The target is Globin: MTGTSKPEIPVLIYRYQGPRRNIGYTLSPFYLKEQPDVSMDDMLFIYAVDFDYIQPFLEKHYPLIDALTGESMEKFDPCWDNPLMKEAWLMILEDLEQHPVEELELRSFIERFTFWIRKHVHQADGIEVSGNL

The starting antibody Fv, with VH and VL each numbered sequentially: VH: QITLKESGPTLVKPTQTLTLTCTFSGFRLRSSSTGVSWIRQPPGKALEWLALIRYLDKTNNNPSLKSRLTVTKDTSKNQVVLTMTNMDPVDTATYYCARDYRPLRLDYWGQGTLVTVSS VL: DIQMTQSPSSLSTSVGDRVTITCRASQGIKRFLAWYQQKPGKAPKLLIYEASTLQSGVASRFSGSGSGTDFTFTISSLQPEDVATYFCQQFTLNVFTFGQGTKLEIK

Structure prediction before any mutation:
């Protein structure tokens, strides 16, 4: 696999060993008011098999209520955008910390994930998880 | 109530660039639940998806046409604009814009506009 | 690209009959499939999404089922106003793909 002419989003891997492809989840900060251009360096990509460990923690926060429209999003959608507000992410981070894992590789993955969330969530209104499955 | 309407030229000459505008109301491209897609249908033939734009300026283009397509939006006007370069008579079709809504559906469609590409 | 193959390509039946249309994906798409109705000269109308969920305002005689690669659309009792072309549609890998359509006519 070679790179493209487009910038690449950083990838966080736990156990994915397949070919390089864009099938999984992209995380991006979002803003309720005017959207700035979000740099690819401020996004994160996680393959579907590796996101399996994170997804149940997000699902606890459904239904989501869209902050601008009031529309209810009843469940996590692996093929669309899932906008979790900052407050939900802060609870997810605490929940992950209260469920430590012993396996070194998964623990490292979770630590890098939570670091990335903390880095990006405080300056945003939330972080959107966009699936393309 | 949610509505979408396509506007632009109905006759385009080969090699010219087509620009179509989708004007919509009843929703805004400020929600992660929504996007706008462009779809075309040659007379008597199947639907062909062209492109999608979402509120964070995320775009996806049909891979078979992606070098010819540009989709942009103007959120203040509730408009999405499709630009398609190097038009050919085989591109003669009815062009629709439609709201993408989660999960995975095109739930509101414009009436469509027929674009004929000929000399 | 995921290819969607519909069958039959056309179908002529009587009012009151049960109608079945199938759609097959070239790769697994889980339940990420929708069904549309298109009457002549009109835009498509969404009937079913996520394989089996009826869109708001759509008559209960329409139903869908399936997962993976094989999907079925059913009209339990055909009505005169159901004359149309029906399309399946998938969205995975950031690409929408439509089936070629099934023309439904009444004898």
């Amino acid at each position: 696999m070679t790179g493209t002419s487009k910038p690449e989003i950083p990838v966080l891997i736990y156990r994915y060993q397949g070919p390089r492809r864009n099938i999984g989840y992209t995380l991006s900060p979002f803003y309720l008011k005017e959207q700035p251009d979000v740099s690819m360096d401020d996004m994160l990509f996680i393959y579907a098999v590796d996101f399996d460990y994170i997804q149940p923690f997000l699902e606890k926060h459904y239904p989501l209520i869209d902050a601008l429209t009031g529309e209810s999003m009843e469940k996590f959608d692996p093929c669309w955008d899932n906008p979790l507000m900052k407050e939900a992410w802060l609870m997810i981070l605490e929940d992950l910390e209260q469920h430590p894992v012993e396996e070194l590789e998964l623990r490292s993955f979770i630590e890098r994930f939570t670091f990335w969330i903390r880095k990006h969530v405080h300056q945003a209104d939330g972080i959107e998880v966009s699936g393309n499955l | 109530q949610i509505t979408l309407k396509e506007s632009g030229p109905t006759l385009v000459k080969p090699t010219q660039t087509l620009t179509l505008t989708c004007t919509f109301s009843g929703f805004r491209l400020r929600s992660s639940s929504t996007g706008v897609s462009w779809i075309r249908q040659p007379p008597g033939k199947a639907l062909e998806w062209l492109a999608l734009i979402r509120y964070l300026d995320k775009t996806n283009n049909n891979p078979s046409l992606k070098s010819r397509l540009t989709v942009t939006k103007d959120t203040s006007k509730n408009q999405v604009v499709l630009t398609m370069t190097n038009m050919d008579p085989v591109d003669t079709a009815t062009y629709y814009c439609a709201r993408d809504y989660r999960p995975l559906r095109l739930d509101y469609w414009g009436q469509g506009t027929l674009v004929t590409v000929s000399s | 690209d995921i290819q969607m193959t519909q069958s039959p390509s056309s179908l002529s039946t009587s009012v009151g009959d049960r109608v079945t249309i199938t759609c097959r994906a070239s790769q697994g798409i889980k339940r990420f499939l929708a069904w549309y109705q298109q009457k002549p000269g009109k835009a498509p109308k969404l009937l079913i999404y996520e394989a089996s969920t009826l869109q708001s305002g759509v008559a209960s005689r329409f139903s869908g089922s399936g997962s993976g690669t094989d999907f079925t659309f059913t009209i339990s009792s055909l009505q005169p106003e159901d004359v149309a072309t029906y399309f399946c549609q998938q969205f995975t890998l950031n690409v929408f793909t439509f089936g070629q359509g099934t023309k439904l006519e009444i004898k």

All structures, and all verdicts on whether binding strengthens, weakens or holds, are computed rather than measured.

What happens when the starting design takes VH R54E and VL T92D? The arginine lies against target W80 and forms a salt bridge with D81, while the threonine touches target L133.

Prediction: The calculation disfavors the pair, so the start remains the working design. No reliable bound structure emerges. A glutamate facing target D81 probably brings repulsion, though the VL substitution may also contribute.

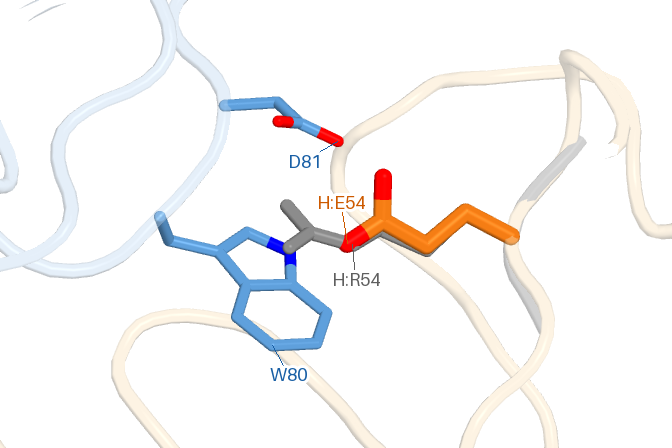
VH R54E is overlaid on the earlier pose, with the old side chain gray, the new one orange, and target W80 and D81 blue. The close-ups each come from a single predicted structure, whose polar contacts are dashed; the discussion ignores those that don't recur across predictions.

How does VH K58N fare alone? The lysine makes salt bridges to target D81 and E128 and a hydrogen bond to S130.

Prediction: Predicted affinity falls, and the complex cannot be modelled with confidence. Asparagine, shorter and neutral, presumably cannot replace a positive charge between two acids.

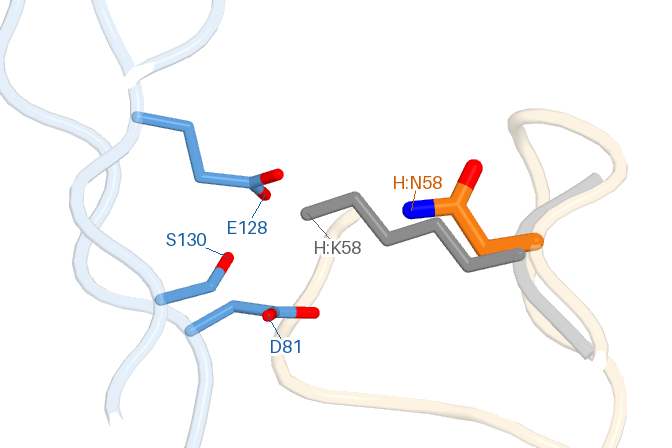
VH K58N is overlaid on the earlier pose beside target D81, E128 and S130.

What follows from VH S33A, in CDR-H1? The serine only grazes target E71, M73 and W80.

Prediction: Predicted affinity rises sharply, and this becomes the working design. The alanine nestles against target M73, VH S31 gains contact with target T69, and VH Y101 lets go of target E71. A methyl group probably suits the methionine's nonpolar surface better than a hydroxyl does.

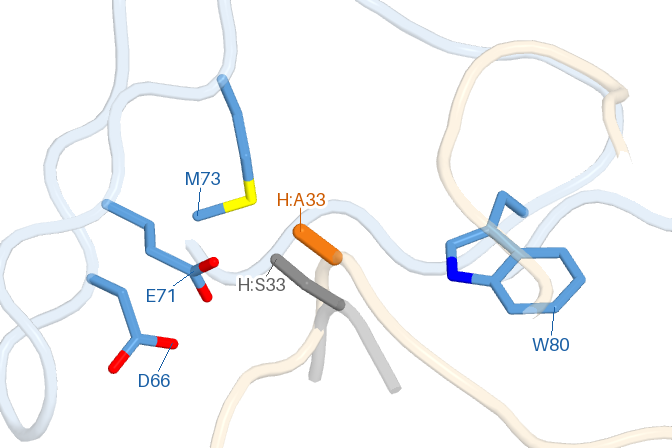
VH S33A is shown with target D66, E71, M73 and W80.

What if VH R30M and VL L93R are added? The VH arginine brushes target D66, L68 and T69. The VL leucine contacts target I23 and pairs its backbone with those of N132 and L133.

Prediction: The calculation strongly favors this design, and both substitutions carry forward. VH M30 settles against target T69, while VL R93 keeps the leucine's contacts. VH S32 gains a hydrogen bond to target D66, and VH Y55 now touches target D81 and bonds to E128. Better seating of the VH loops may explain the gain, but neither substitution can be credited alone.

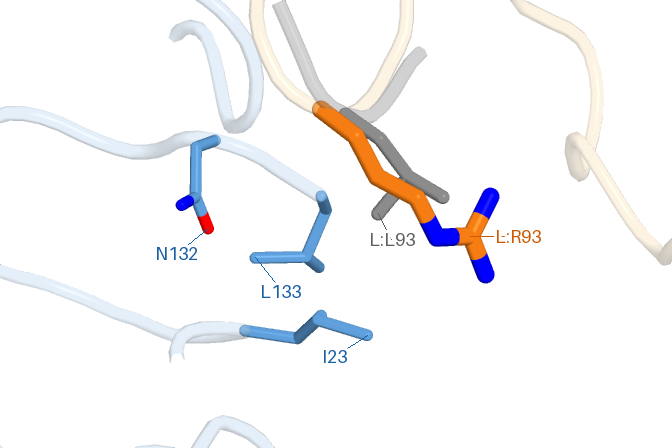
VL L93R is shown with target I23, N132 and L133.

How do VH L52S, VH P103Y and VL F32Y act together? The leucine rests on target W80, the proline skims D77, and the phenylalanine covers P78 and C79.

Prediction: Computed affinity falls steeply, leaving the working design unchanged. The antibody's placement becomes uncertain. Lost nonpolar cover for target W80 is one plausible cause, and crowding by the new tyrosines is another.

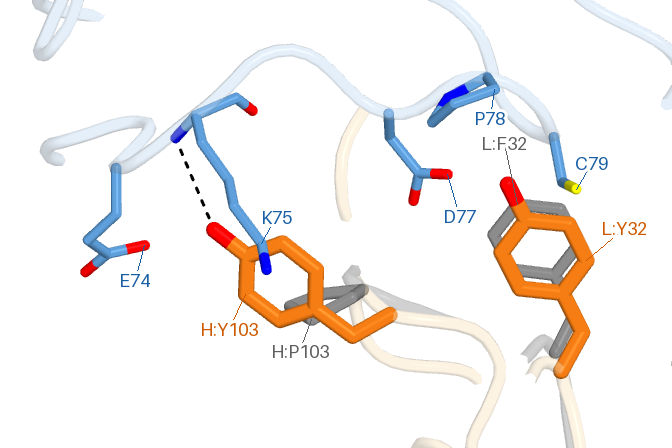
VH P103Y and VL F32Y appear with target K75, D77, P78 and C79.

What comes of VH R54Y with VH R102F? Both arginines contact target W80, and the first pairs with D81. The second also touches target M73 and hydrogen-bonds to N82 and the backbones of K75 and D81.

Prediction: The design is heavily disfavored, with no dependable pose, so both arginines stay. Aromatic rings can offer packing, but probably cannot replace the charge and multiple hydrogen bond donors of arginine.

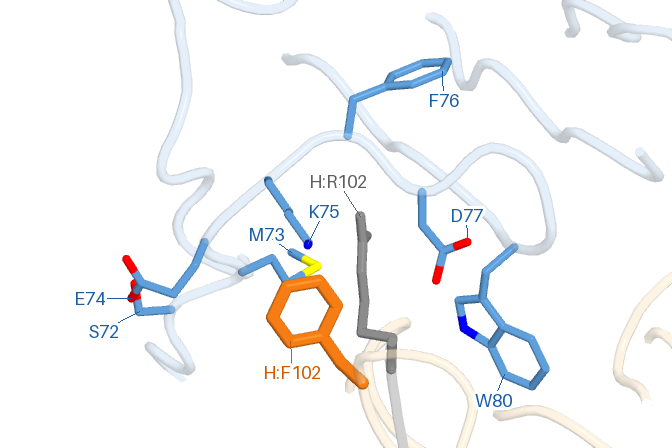
VH R102F is overlaid on the earlier pose near target M73, K75 and W80.

Where do VH L56R, VH Y101K and VL R93Y lead? The leucine touches target Q35 and the tyrosine hydrogen-bonds to E71. The arginine contacts target I23 and pairs backbones with N132 and L133.

Prediction: A large fall in predicted affinity rules out the set. VH R56 meets target F30, VH K101 forms a salt bridge with target E71, and VL Y93 adds packing against target L133. However, VH S32 and Y55 lose their hydrogen bonds to target D66 and E128, which may outweigh those gains.

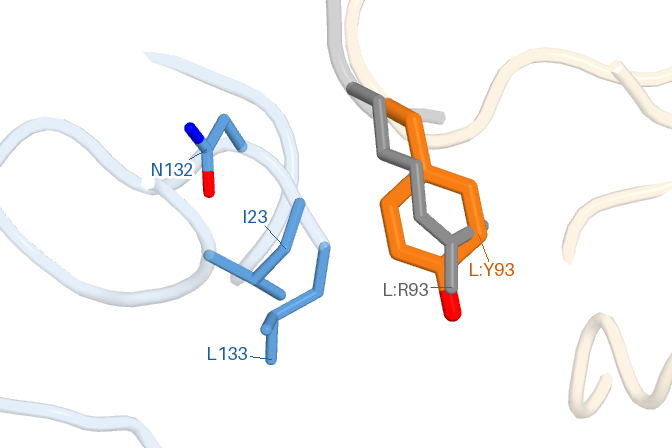
VL R93Y is shown with target I23, N132 and L133.

What is the effect of VH R28S, P103E and L104S? The arginine has no steady partner, the proline skims target D77, and the leucine leans on target W80.

Prediction: The calculation favors the trio, which joins the working design. VH E103 lies against target K75 and bonds through its backbone to D77, while the new serines only graze target T69 and C79. VH Y55 gains target F30, and VH A33 loses target M73. An acid beside the target lysine plausibly helps, although its contribution is not isolated.

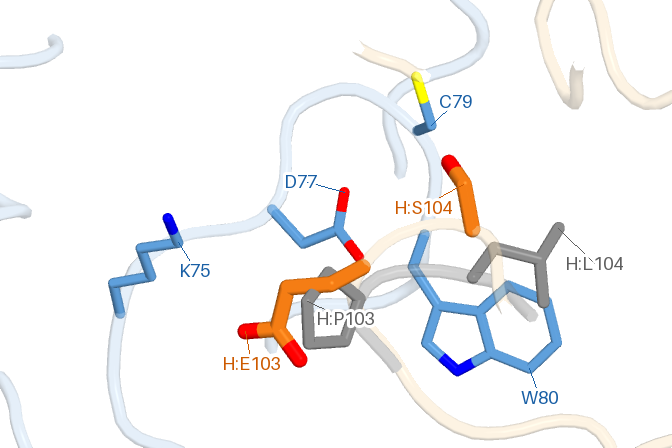
VH P103E and L104S appear with target K75, D77, C79 and W80.

How does the calculation treat VL K30N? This CDR-L1 lysine makes only glancing contact with target L133.

Prediction: Predicted affinity is about level, and the working design keeps its lysine. The asparagine finds no lasting partner. Despite some shifts in VH contacts, this position seems to contribute little.

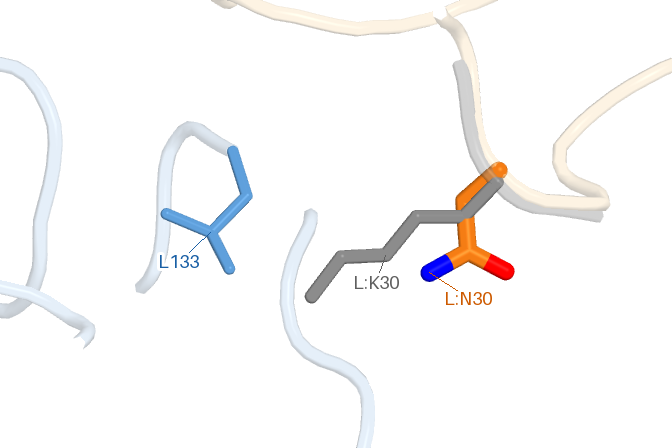
VL K30N is shown with target L133.

What does VH G35V do? The glycine sits just within reach of target W80.

Prediction: Modelled affinity drops sharply, and glycine stays. No trustworthy complex results. A branched side chain probably takes space needed by the tryptophan or by the antibody residues around it.

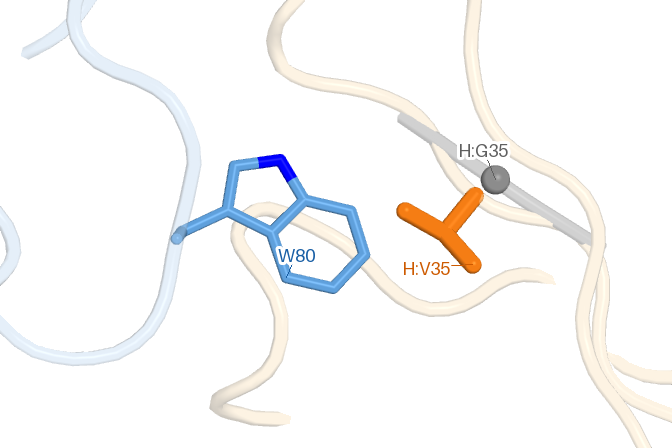
VH G35V is overlaid on the earlier pose beside target W80.

What about VH G35Y, L52D and R54Y together? All three original residues border target W80, the glycine only lightly, and the arginine also pairs with target D81.

Prediction: This design is strongly disfavored and is set aside without a credible pose. Added bulk, an acid replacing a nonpolar contact and a lost salt bridge could each disrupt the fit around target W80 and D81.

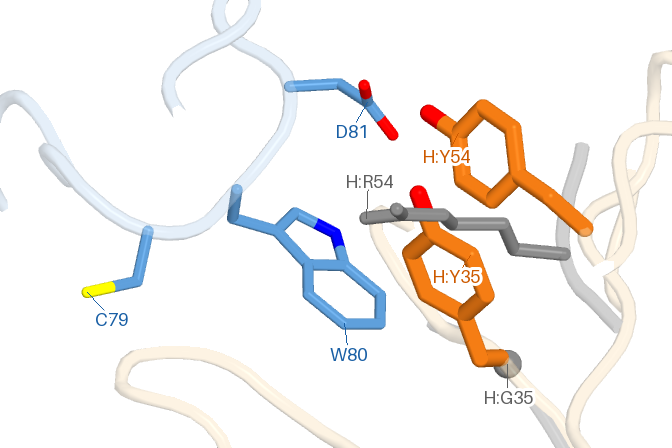
VH R54Y and G35Y are overlaid on the earlier pose near target C79, W80 and D81.

How does VH K58I compare with the working design? Here the lysine lies along target D81 and forms salt bridges with both D81 and E128.

Prediction: Computed affinity declines, so lysine is retained. Isoleucine makes only faint contact with target E128. Together with the asparagine result, this suggests that the position needs a positive charge with some reach.

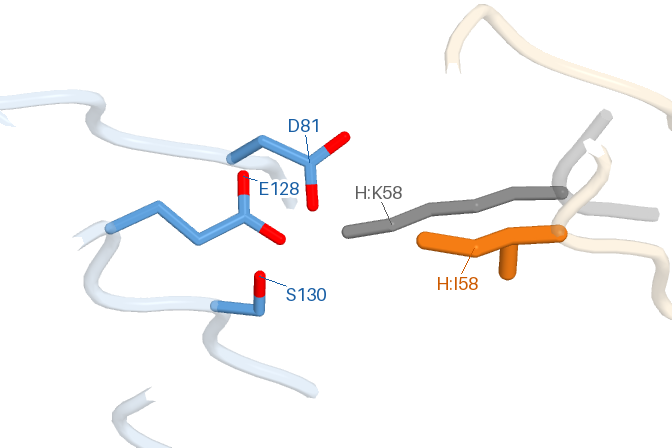
VH K58I is shown with target D81, E128 and S130.

What results from VH E103R, VL T92G and VL R93F? The glutamate engages target K75 and D77, the threonine touches L133, and the arginine contacts I23 and the backbone of N132.

Prediction: The calculation disfavors the combination by a wide margin, and it is dropped. Its contacts cannot be assigned reliably. Arginine may repel target K75, while glycine may loosen CDR-L3 and give up packing against target L133.

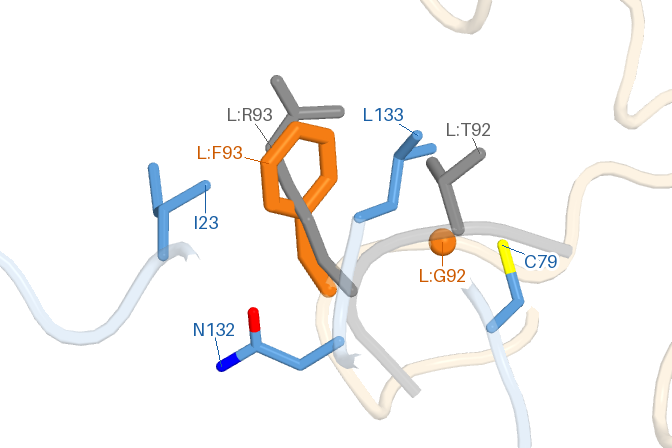
VL R93F and T92G appear with target I23, C79, N132 and L133.

What if VH L56N accompanies VL R93Y? The leucine rests against target Q35, and the arginine meets target I23 and N132.

Prediction: Predicted affinity falls, and neither is kept. VH N56 leaves target Q35 and merely brushes D81 and E128. VL Y93 adds packing and a backbone hydrogen bond with target L133. Losing the leucine's contact may be the cost, though the tyrosine could also be responsible.

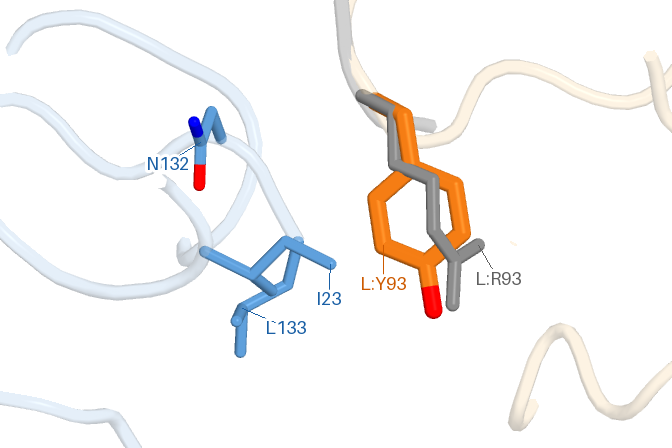
VL R93Y appears beside target I23, N132 and L133.

How do VH Y101K, VL K30S and VL T92V fare? The tyrosine hydrogen-bonds to the backbone of target S72. The threonine rests on target L133, which the lysine only grazes.

Prediction: The calculation disfavors them, and the working design stands. VH K101 forms a salt bridge with target E71, VL V92 still touches target L133, and VL S30 has no steady partner. VH R54 and Y55 lose packing against target D81 and F30, while VH A33 and T34 gain contacts. These mixed changes do not clearly explain the result.

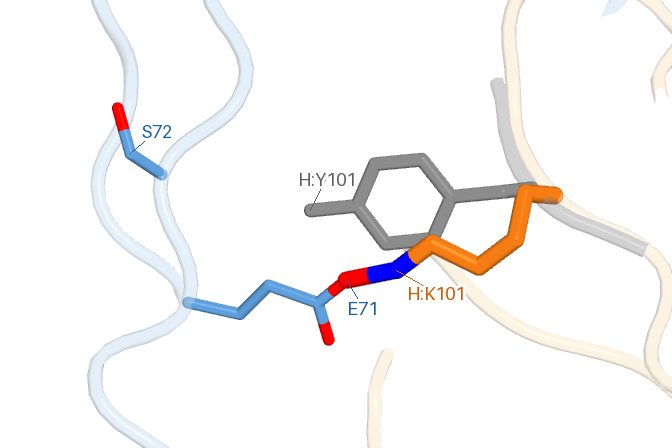
VH Y101K is shown with target E71 and S72.

What happens with VH R102E, VH E103L and VL N94L? The arginine lies against target M73 and W80 and hydrogen-bonds to K75, D81 and N82. The glutamate meets target K75 and D77, and the asparagine skims target G131 and N132.

Prediction: Modelled affinity falls far below that of the working design, and no pose is convincing. Reversing the charge at VH 102 probably dismantles its hydrogen bonds, although the two leucines may add to the loss.

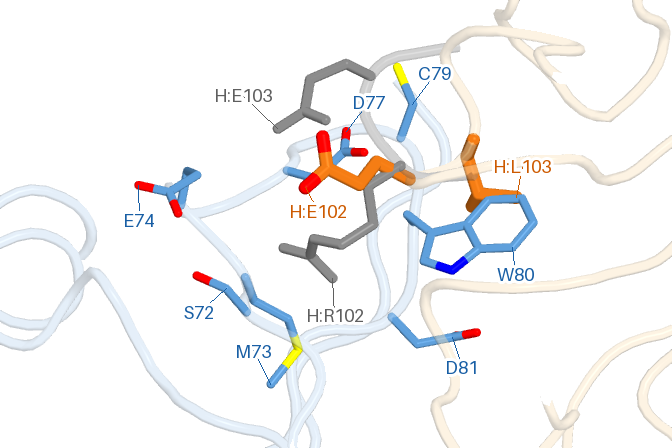
VH R102E and E103L are overlaid on the earlier pose near target M73, D77, W80 and D81.

The best design overall carries VH R28S, R30M, S33A, P103E and L104S with VL L93R. It has a confidently modelled interface and is strongly favored over the start.

Its sequence: VH: QITLKESGPTLVKPTQTLTLTCTFSGFSLMSSATGVSWIRQPPGKALEWLALIRYLDKTNNNPSLKSRLTVTKDTSKNQVVLTMTNMDPVDTATYYCARDYRESRLDYWGQGTLVTVSS VL: DIQMTQSPSSLSTSVGDRVTITCRASQGIKRFLAWYQQKPGKAPKLLIYEASTLQSGVASRFSGSGSGTDFTFTISSLQPEDVATYFCQQFTRNVFTFGQGTKLEIK

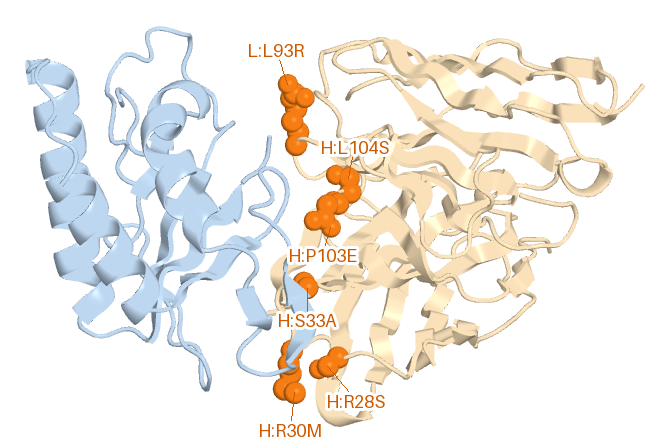
The whole final complex shows the target in pale blue and the binder in pale orange, with side chains that differ from the start as orange spheres.

The predictions favor a binder that encloses target W80 with VH L52, R54, D100 and R102 and VL F91, with small residues nearby: glycine at VH 35 and alanine at VH 33. They favor long, positive side chains at VH 54 and 58 for the acidic patch of target D81 and E128, and arginine at VH 102 for hydrogen bonds to the target backbone. Of these three positions, only VH 58 is tested alone.

At the edges, the favored combinations put methionine at VH 30, leucine at VH 56 and tyrosine at VH 101, with the acids VH E103 and VL E50 beside target K75. VL F32 covers target P78 and C79, while VL T92 and R93 hold target L133, I23 and N132.

The calculations argue against adding bulk at VH 35, removing the positive charges around target D81, or accepting a new peripheral contact at the expense of established ones.